Q: The target is the putative pterin-4-alpha-carbinolamine dehydratase of Nitrosomonas eutropha: MTNICDLADRKCKPCEGGVPPLRKEEAENLLKQLEQGWQLADNRISRTFSFKNYYQTMAFVNAVAWVSHQEDHHPDMMVGYNQCRVEYTTHAIGGLSENDFICAAKVDMLLIS

The starting design is a 73-residue minibinder: DNDAEAIKLDFKFFKKLFKLRKKYSDLPVDSPEFKKIFRKDFNKFLKKMKKLGVELDDPEGFEFFLNFMKFLS

The two are predicted to dock like this:
């Protein structure tokens, strides 16, 4: 059983068109390695994170932005005053790639104490 | 407004974290030595945020930024 630390230690790789998306079974196995709260639907994975106030929400958003910059792989985010929904997909292949799960694991690791 | 100022201060603090990680790249992030160095900067940050009316959870906030710095090389 691979744990979240294994995923979070990996680096995203460029994902060019012509590479097929992960199969459902592959994506579901990677999903099991993430923290609870991630959902797989419509070729996307998403999780909503909740915070005490707007500053904590925006600090989280900023940290995710830096992870995204370092990995060159970016989520869609919906930011409220005390919530942030983070959603990953790989547009170049029309589906999920390992990068989506690697980045999700790194985001999870921001909040593990 | 205070929210805008807090966000600006947050961005500046993230830049500080990046520089701190680079300056002390030979110290593990979870080492007592690095945590002692970071504690000083984090306490200054908490103080500035409190003046803006933003209360941060010290134990959780400290660990959040420490975890973030683990991803910086």
């Amino acid at each position: 059983m691979t744990n979240i630390c294994d995923l979070a230690d990996r680096k995203c790789k460029p994902c060019e068109g012509g590479v097929p998306p992960l199969r459902k079974e592959e994506a579901e196995n990677l999903l099991k390695q993430l923290e609870q709260g991630w959902q797989l639907a419509d070729n996307r994975i998403s999780r909503t994170f909740s915070f005490k106030n707007y500053y904590q929400t925006m600090a989280f958003v900023n940290a995710v932005a830096w992870v995204s910059h370092q990995e060159d792989h970016h989520p869609d985010m919906m930011v409220g005053y005390n919530q942030c929904r983070v959603e990953y997909t790989t547009h170049a292949i029309g589906g999920l790639s390992e990068n989506d799960f690697i980045c999700a694991a790194k985001v999870d690791m921001l909040l593990i104490s | 407004d205070n929210d805008a100022e807090a966000i600006k201060l947050d961005f500046k603090f993230f830049k500080k974290l990046f520089k701190l990680r680079k300056k002390y790249s030979d110290l593990p992030v979870d080492s007592p030595e690095f945590k002692k160095i970071f504690r000083k900067d984090f306490n200054k940050f908490l103080k500035k945020m409190k003046k803006l009316g933003v209360e941060l959870d010290d134990p959780e906030g400290f660990e959040f930024f420490l975890n973030f710095m683990k991803f910086l090389s």

How does it sit on the target?

A: The predictions give it no reliable placement. Every structure here, and every verdict on whether a substitution helps, harms or preserves binding, is computed rather than measured.

Q: How does E to Q at binder position 63 affect affinity?

A: E63, in helix 3, has no contacts that can be trusted. Predicted affinity increases, and this mutant becomes the parent sequence. The binder now settles into place, with Q63 against target S113. Removing a negative charge may ease its approach to the end of the target chain.

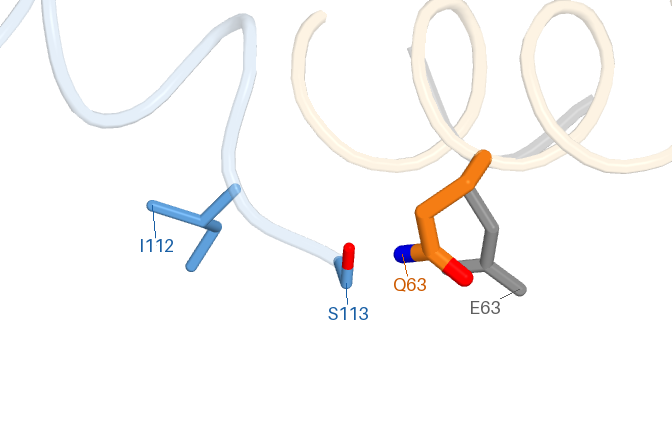
E to Q at position 63, with the old side chain gray, the new one orange, and target I112 and S113 blue. In every panel, a dashed line is a polar contact in that particular model; the text follows the consensus of the predictions, so the two can differ.

Q: Is N to I at position 67 better, worse or equivalent?

A: N67, in helix 3, hydrogen-bonds to the backbone of target M109, L110 and I112 and rests against L110. The mutant is a worse binder in the predictions, with no dependable placement. Isoleucine's side chain cannot form those bonds, which probably explains the loss.

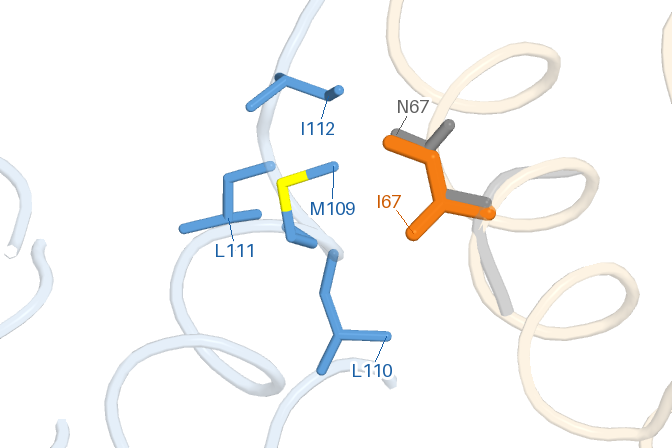
N to I at position 67, overlaid on the parent's pose beside target M109, L110, L111 and I112.

Q: Would F to W at position 68 make the binder hold more firmly?

A: F68, in helix 3, lies against target A63, W66 and L110. The mutant is predicted to hold about as firmly as before, so F68 stays. Tryptophan keeps the same partners while contacts around target Y55 rearrange, suggesting room for a larger ring but no reward for it.

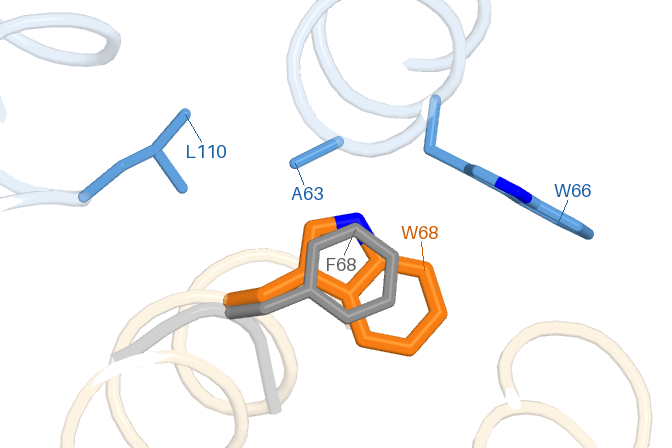
F to W at position 68, with target A63, W66 and L110.

Q: Which binds more strongly, M in place of F at position 14 or the parent sequence?

A: F14, in helix 1, touches target A59, N62 and A63. The two look equivalent in the predictions, and the parent stands. Methionine keeps those partners and reaches target W66, but contacts elsewhere are both gained and lost, perhaps cancelling out.

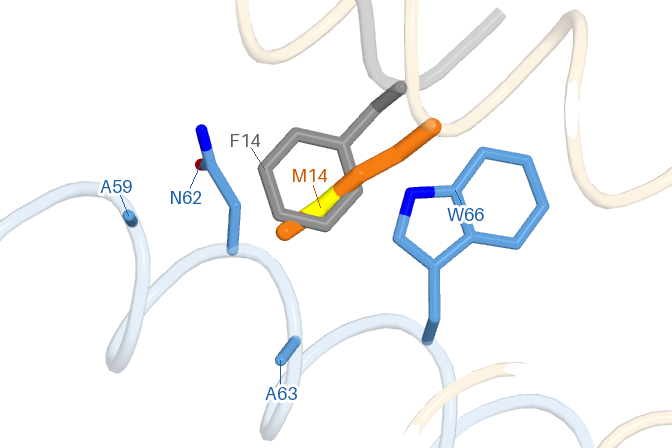
F to M at position 14, with target A59, N62, A63 and W66.

Q: What consequence does F to I at position 68 have?

A: The F68 ring meets target A63, W66 and L110. Predicted binding becomes weaker, and the binder's placement turns uncertain. A shorter, branched side chain probably cannot span this patch as phenylalanine and tryptophan do.

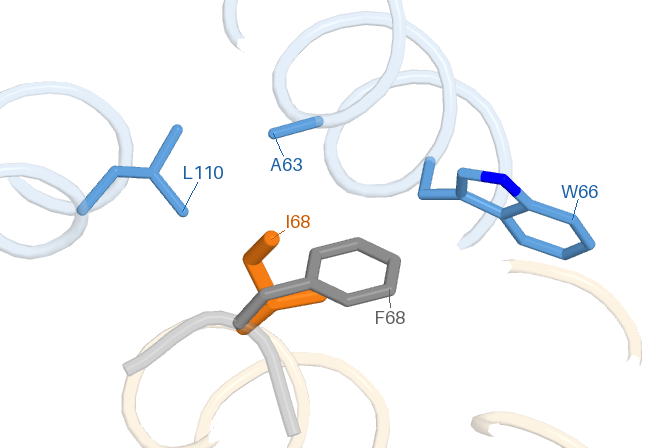
F to I at position 68, with target A63, W66 and L110.

Q: What is the expected outcome of D to A at position 3?

A: D3, at the start of helix 1, hydrogen-bonds to target Y55. Binding is expected to diminish, and no clear pose emerges. Alanine gives up that bond and also a charge that may steady the helix's first turn.

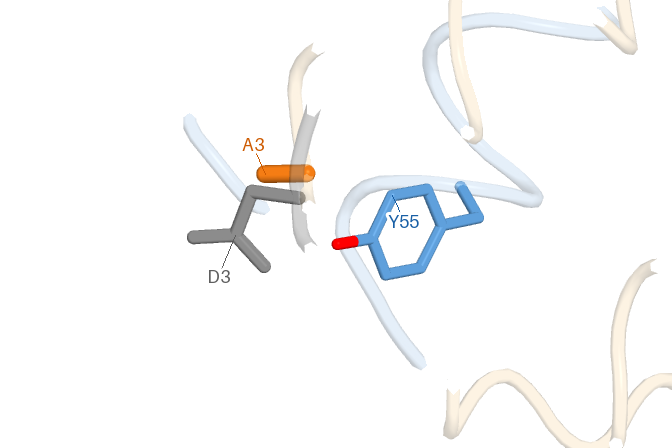
D to A at position 3, with target Y55.

Q: What does F to Y at position 68 do to affinity?

A: F68 sits among the nonpolar side chains of target A63, W66 and L110. Computed affinity decreases, and the mutant docks unreliably. Since the larger tryptophan is tolerated, the likely trouble is tyrosine's hydroxyl in a greasy setting.

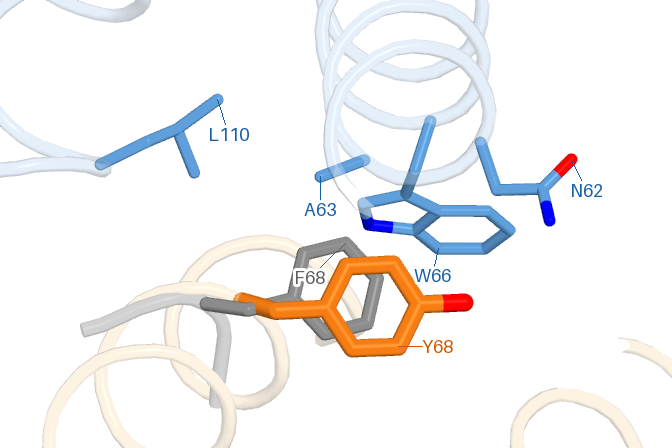
F to Y at position 68, with target N62, A63, W66 and L110.

Q: Does D to P at position 3 give a better, worse or equivalent binder?

A: This removes the hydrogen bond from D3 to target Y55. The mutant is predicted to be equivalent and is not carried forward. Proline only grazes Y55, and binder D10 loses its bond to target N62. The Y55 bond thus seems dispensable, perhaps because proline, like aspartate, suits the beginning of a helix.

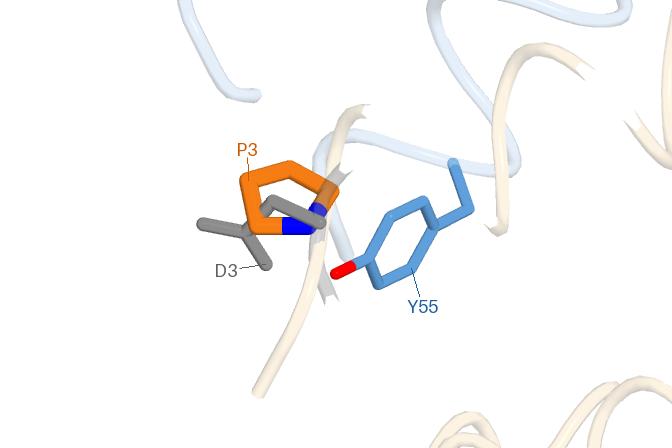
D to P at position 3, with target Y55.

Q: With N to L at position 67, would the grip be firmer?

A: N67 bonds to the target backbone at M109, L110 and I112. The modelled grip is less firm, without a settled pose. Leucine fares like isoleucine despite suiting helices better, which points to the missing amide as the cause.

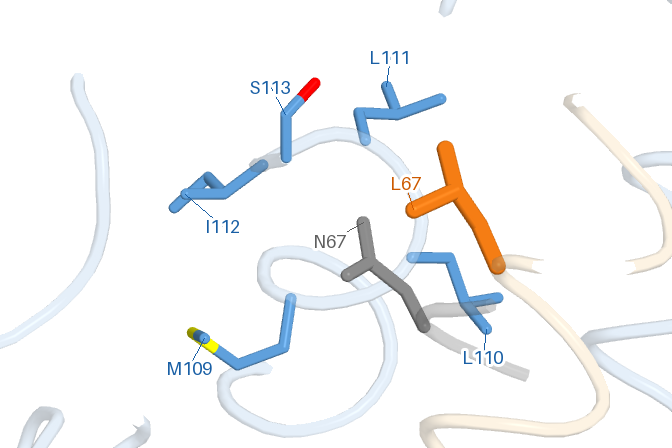
N to L at position 67, with target M109, L110, L111, I112 and S113.

Q: How does F to L at position 18 rank against the parent sequence?

A: F18, in helix 1, leans on target W66. Neither is predicted to bind more strongly, so the parent is kept. Leucine also reaches W66, suggesting that this contact needs no aromatic ring.

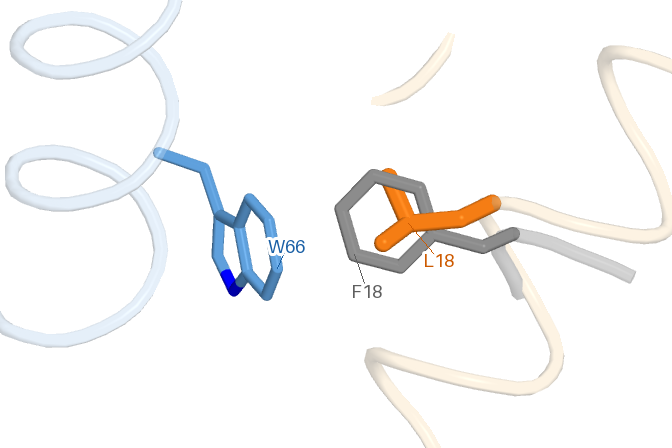
F to L at position 18, with target W66.

Q: What follows from E to D at position 55?

A: E55, in a binder loop, hydrogen-bonds through its backbone to target N53. Predicted binding becomes far weaker, and the binder has no convincing placement. The contacts do not explain this, since aspartate offers the same backbone and charge.

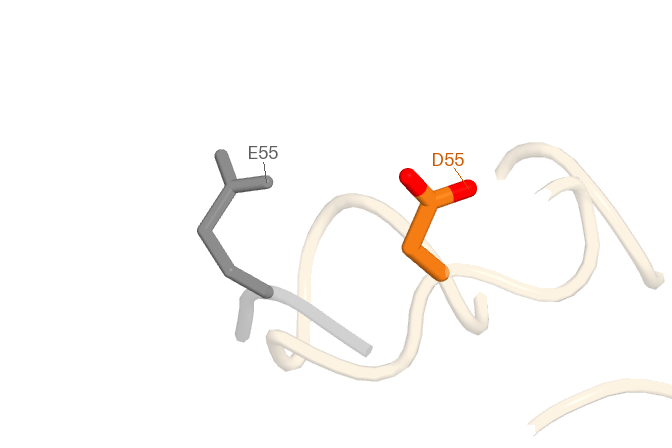
E to D at position 55, overlaid on the parent's pose, with no target residue near enough to draw.

Q: What should be expected of F to I at position 65?

A: F65, in helix 3, only brushes target A59. Diminished binding is the prediction, with the pose left in doubt. So light a contact hardly accounts for that; the ring may instead support the binder's own fold.

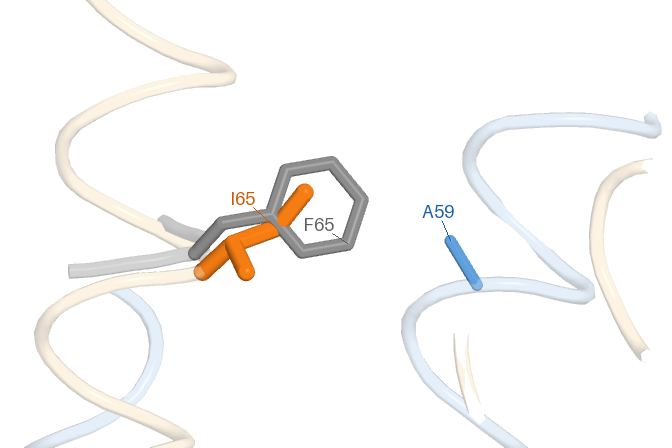
F to I at position 65, with target A59.

Q: How does affinity respond to F to I at position 64?

A: F64, in helix 3, nestles among target A59, F60, A63, L110 and L111. Predicted affinity falls, and no trustworthy pose remains. Isoleucine probably lacks the reach and flat shape to fill this hydrophobic pocket.

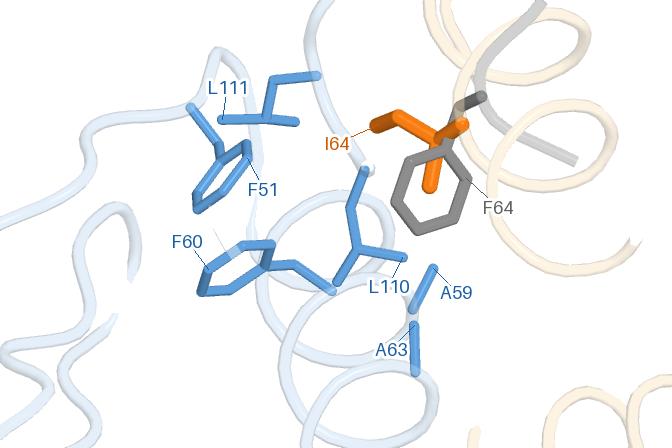
F to I at position 64, with target F51, A59, F60, A63, L110 and L111.

Q: And D to K at position 3: better, worse or equivalent?

A: D3 has its hydrogen bond to target Y55. The mutant is computed to be a worse binder, with an uncertain placement. A positive charge tends to destabilize the start of a helix, so local stability may explain why aspartate and proline outrank both lysine and alanine.

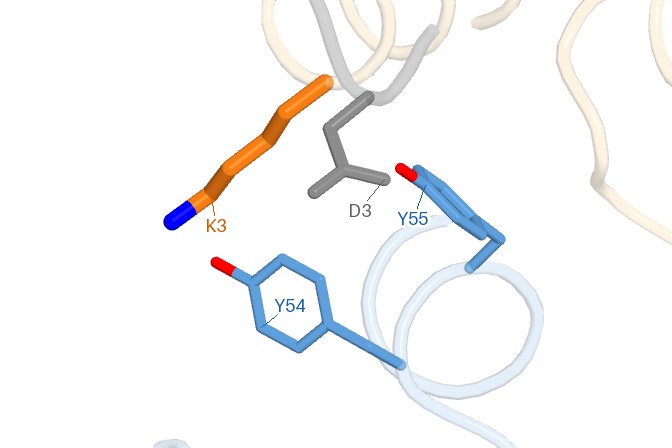
D to K at position 3, with target Y54 and Y55.

Q: Would the binder hold on more firmly with F to L at position 71?

A: F71, near the end of helix 3, touches target K106. The mutant is predicted to hold more firmly and becomes the parent sequence, retaining Q63. L71 contacts target K106 and L110, and its backbone hydrogen-bonds to target Q70, although the binder's loop loses contacts with target K52 and N53. The smaller side chain may let the helix end sit closer.

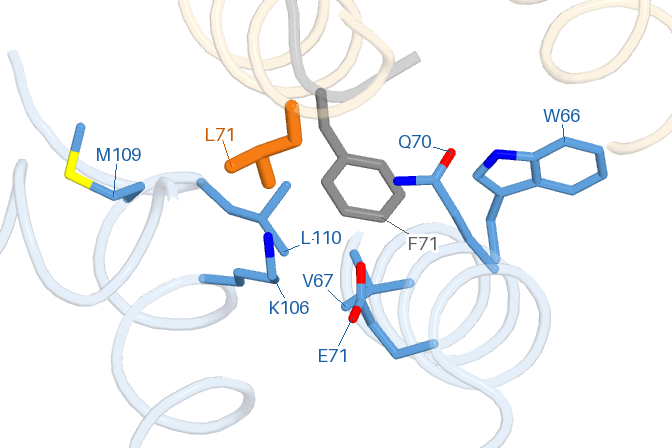
F to L at position 71, with target W66, V67, Q70, E71, K106, M109 and L110.

Q: Which is stronger, D to W at position 10 or the parent sequence?

A: D10, in helix 1, hydrogen-bonds to target N62. The parent is predicted to bind more strongly. Tryptophan rests on target A59, while binder F14 loses its own contact there. The bulky ring seems to sacrifice a polar bond only to displace a neighbor.

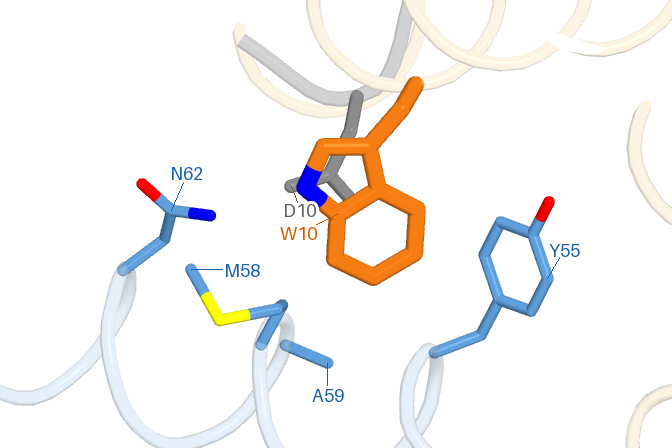
D to W at position 10, with target Y55, M58, A59 and N62.

Q: What does F to V at position 18 mean for binding?

A: F18 lies against target W66. Modelled binding becomes stronger, and V18 joins Q63 and L71 in the parent sequence. Valine touches the same residue, so the contacts leave the gain unexplained. It may simply fit beside W66 more easily than the larger phenylalanine or leucine.

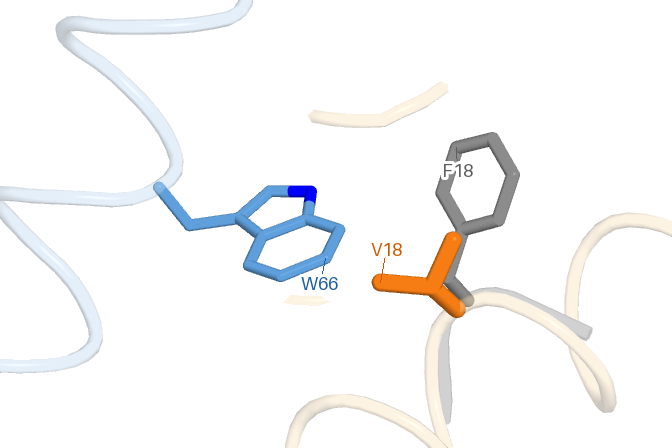
F to V at position 18, with target W66.

Q: What outcome is expected from F to Q at position 14?

A: F14 rests against target A59, N62 and A63. Binding is expected to improve greatly, and the substitution is kept. Q14 hydrogen-bonds to target N62 and to the backbone of A59 and A63, while touching N62, A63 and W66. Binder I7 also gains contact with target Y54 and M58, and binder F11 with target N62. Methionine reaches W66 too, without benefit in an earlier parent, so the amide's bonds are the likely difference.

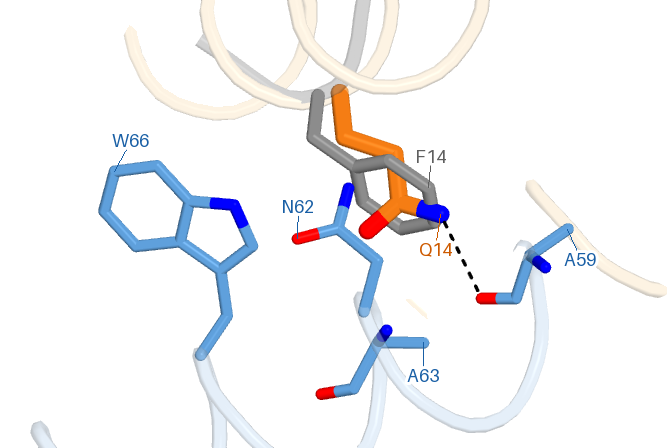
F to Q at position 14, with target A59, N62, A63 and W66.

Q: Which design ranks best overall?

A: The one carrying Q14, V18, Q63 and L71, which has a confidently predicted interface and ranks far above the start: DNDAEAIKLDFKFQKKLVKLRKKYSDLPVDSPEFKKIFRKDFNKFLKKMKKLGVELDDPEGFQFFLNFMKLLS

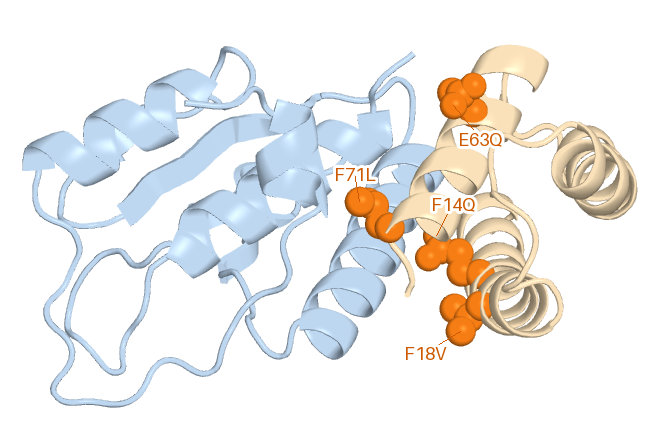
The whole final complex, with the target pale blue, the binder pale orange and the side chains that differ from the start as orange spheres.

Q: What does this target want from a binder?

A: The predictions favor a hydrophobic center with well-placed amides around it. On binder helix 3, F64 fills the pocket by target F60 and L111, position 68 takes phenylalanine or tryptophan against target A63, W66 and L110, and N67 bonds to the target backbone. Glutamine is preferred to glutamate at 63, and leucine to phenylalanine at 71.

On helix 1, they favor hydrogen-bonding side chains, D10 and Q14, facing target N62, a compact valine at 18 beside target W66, and aspartate or proline at 3. Binder A6, F45, M49, V54 and L56 gather around target Y55, though no mutant tests them.

They disfavor aliphatic replacements for N67, isoleucine at 64, 65 or 68, tyrosine at 68, tryptophan at 10, and alanine or lysine at 3. They also favor leaving E55 alone, since even aspartate there carries a large predicted cost.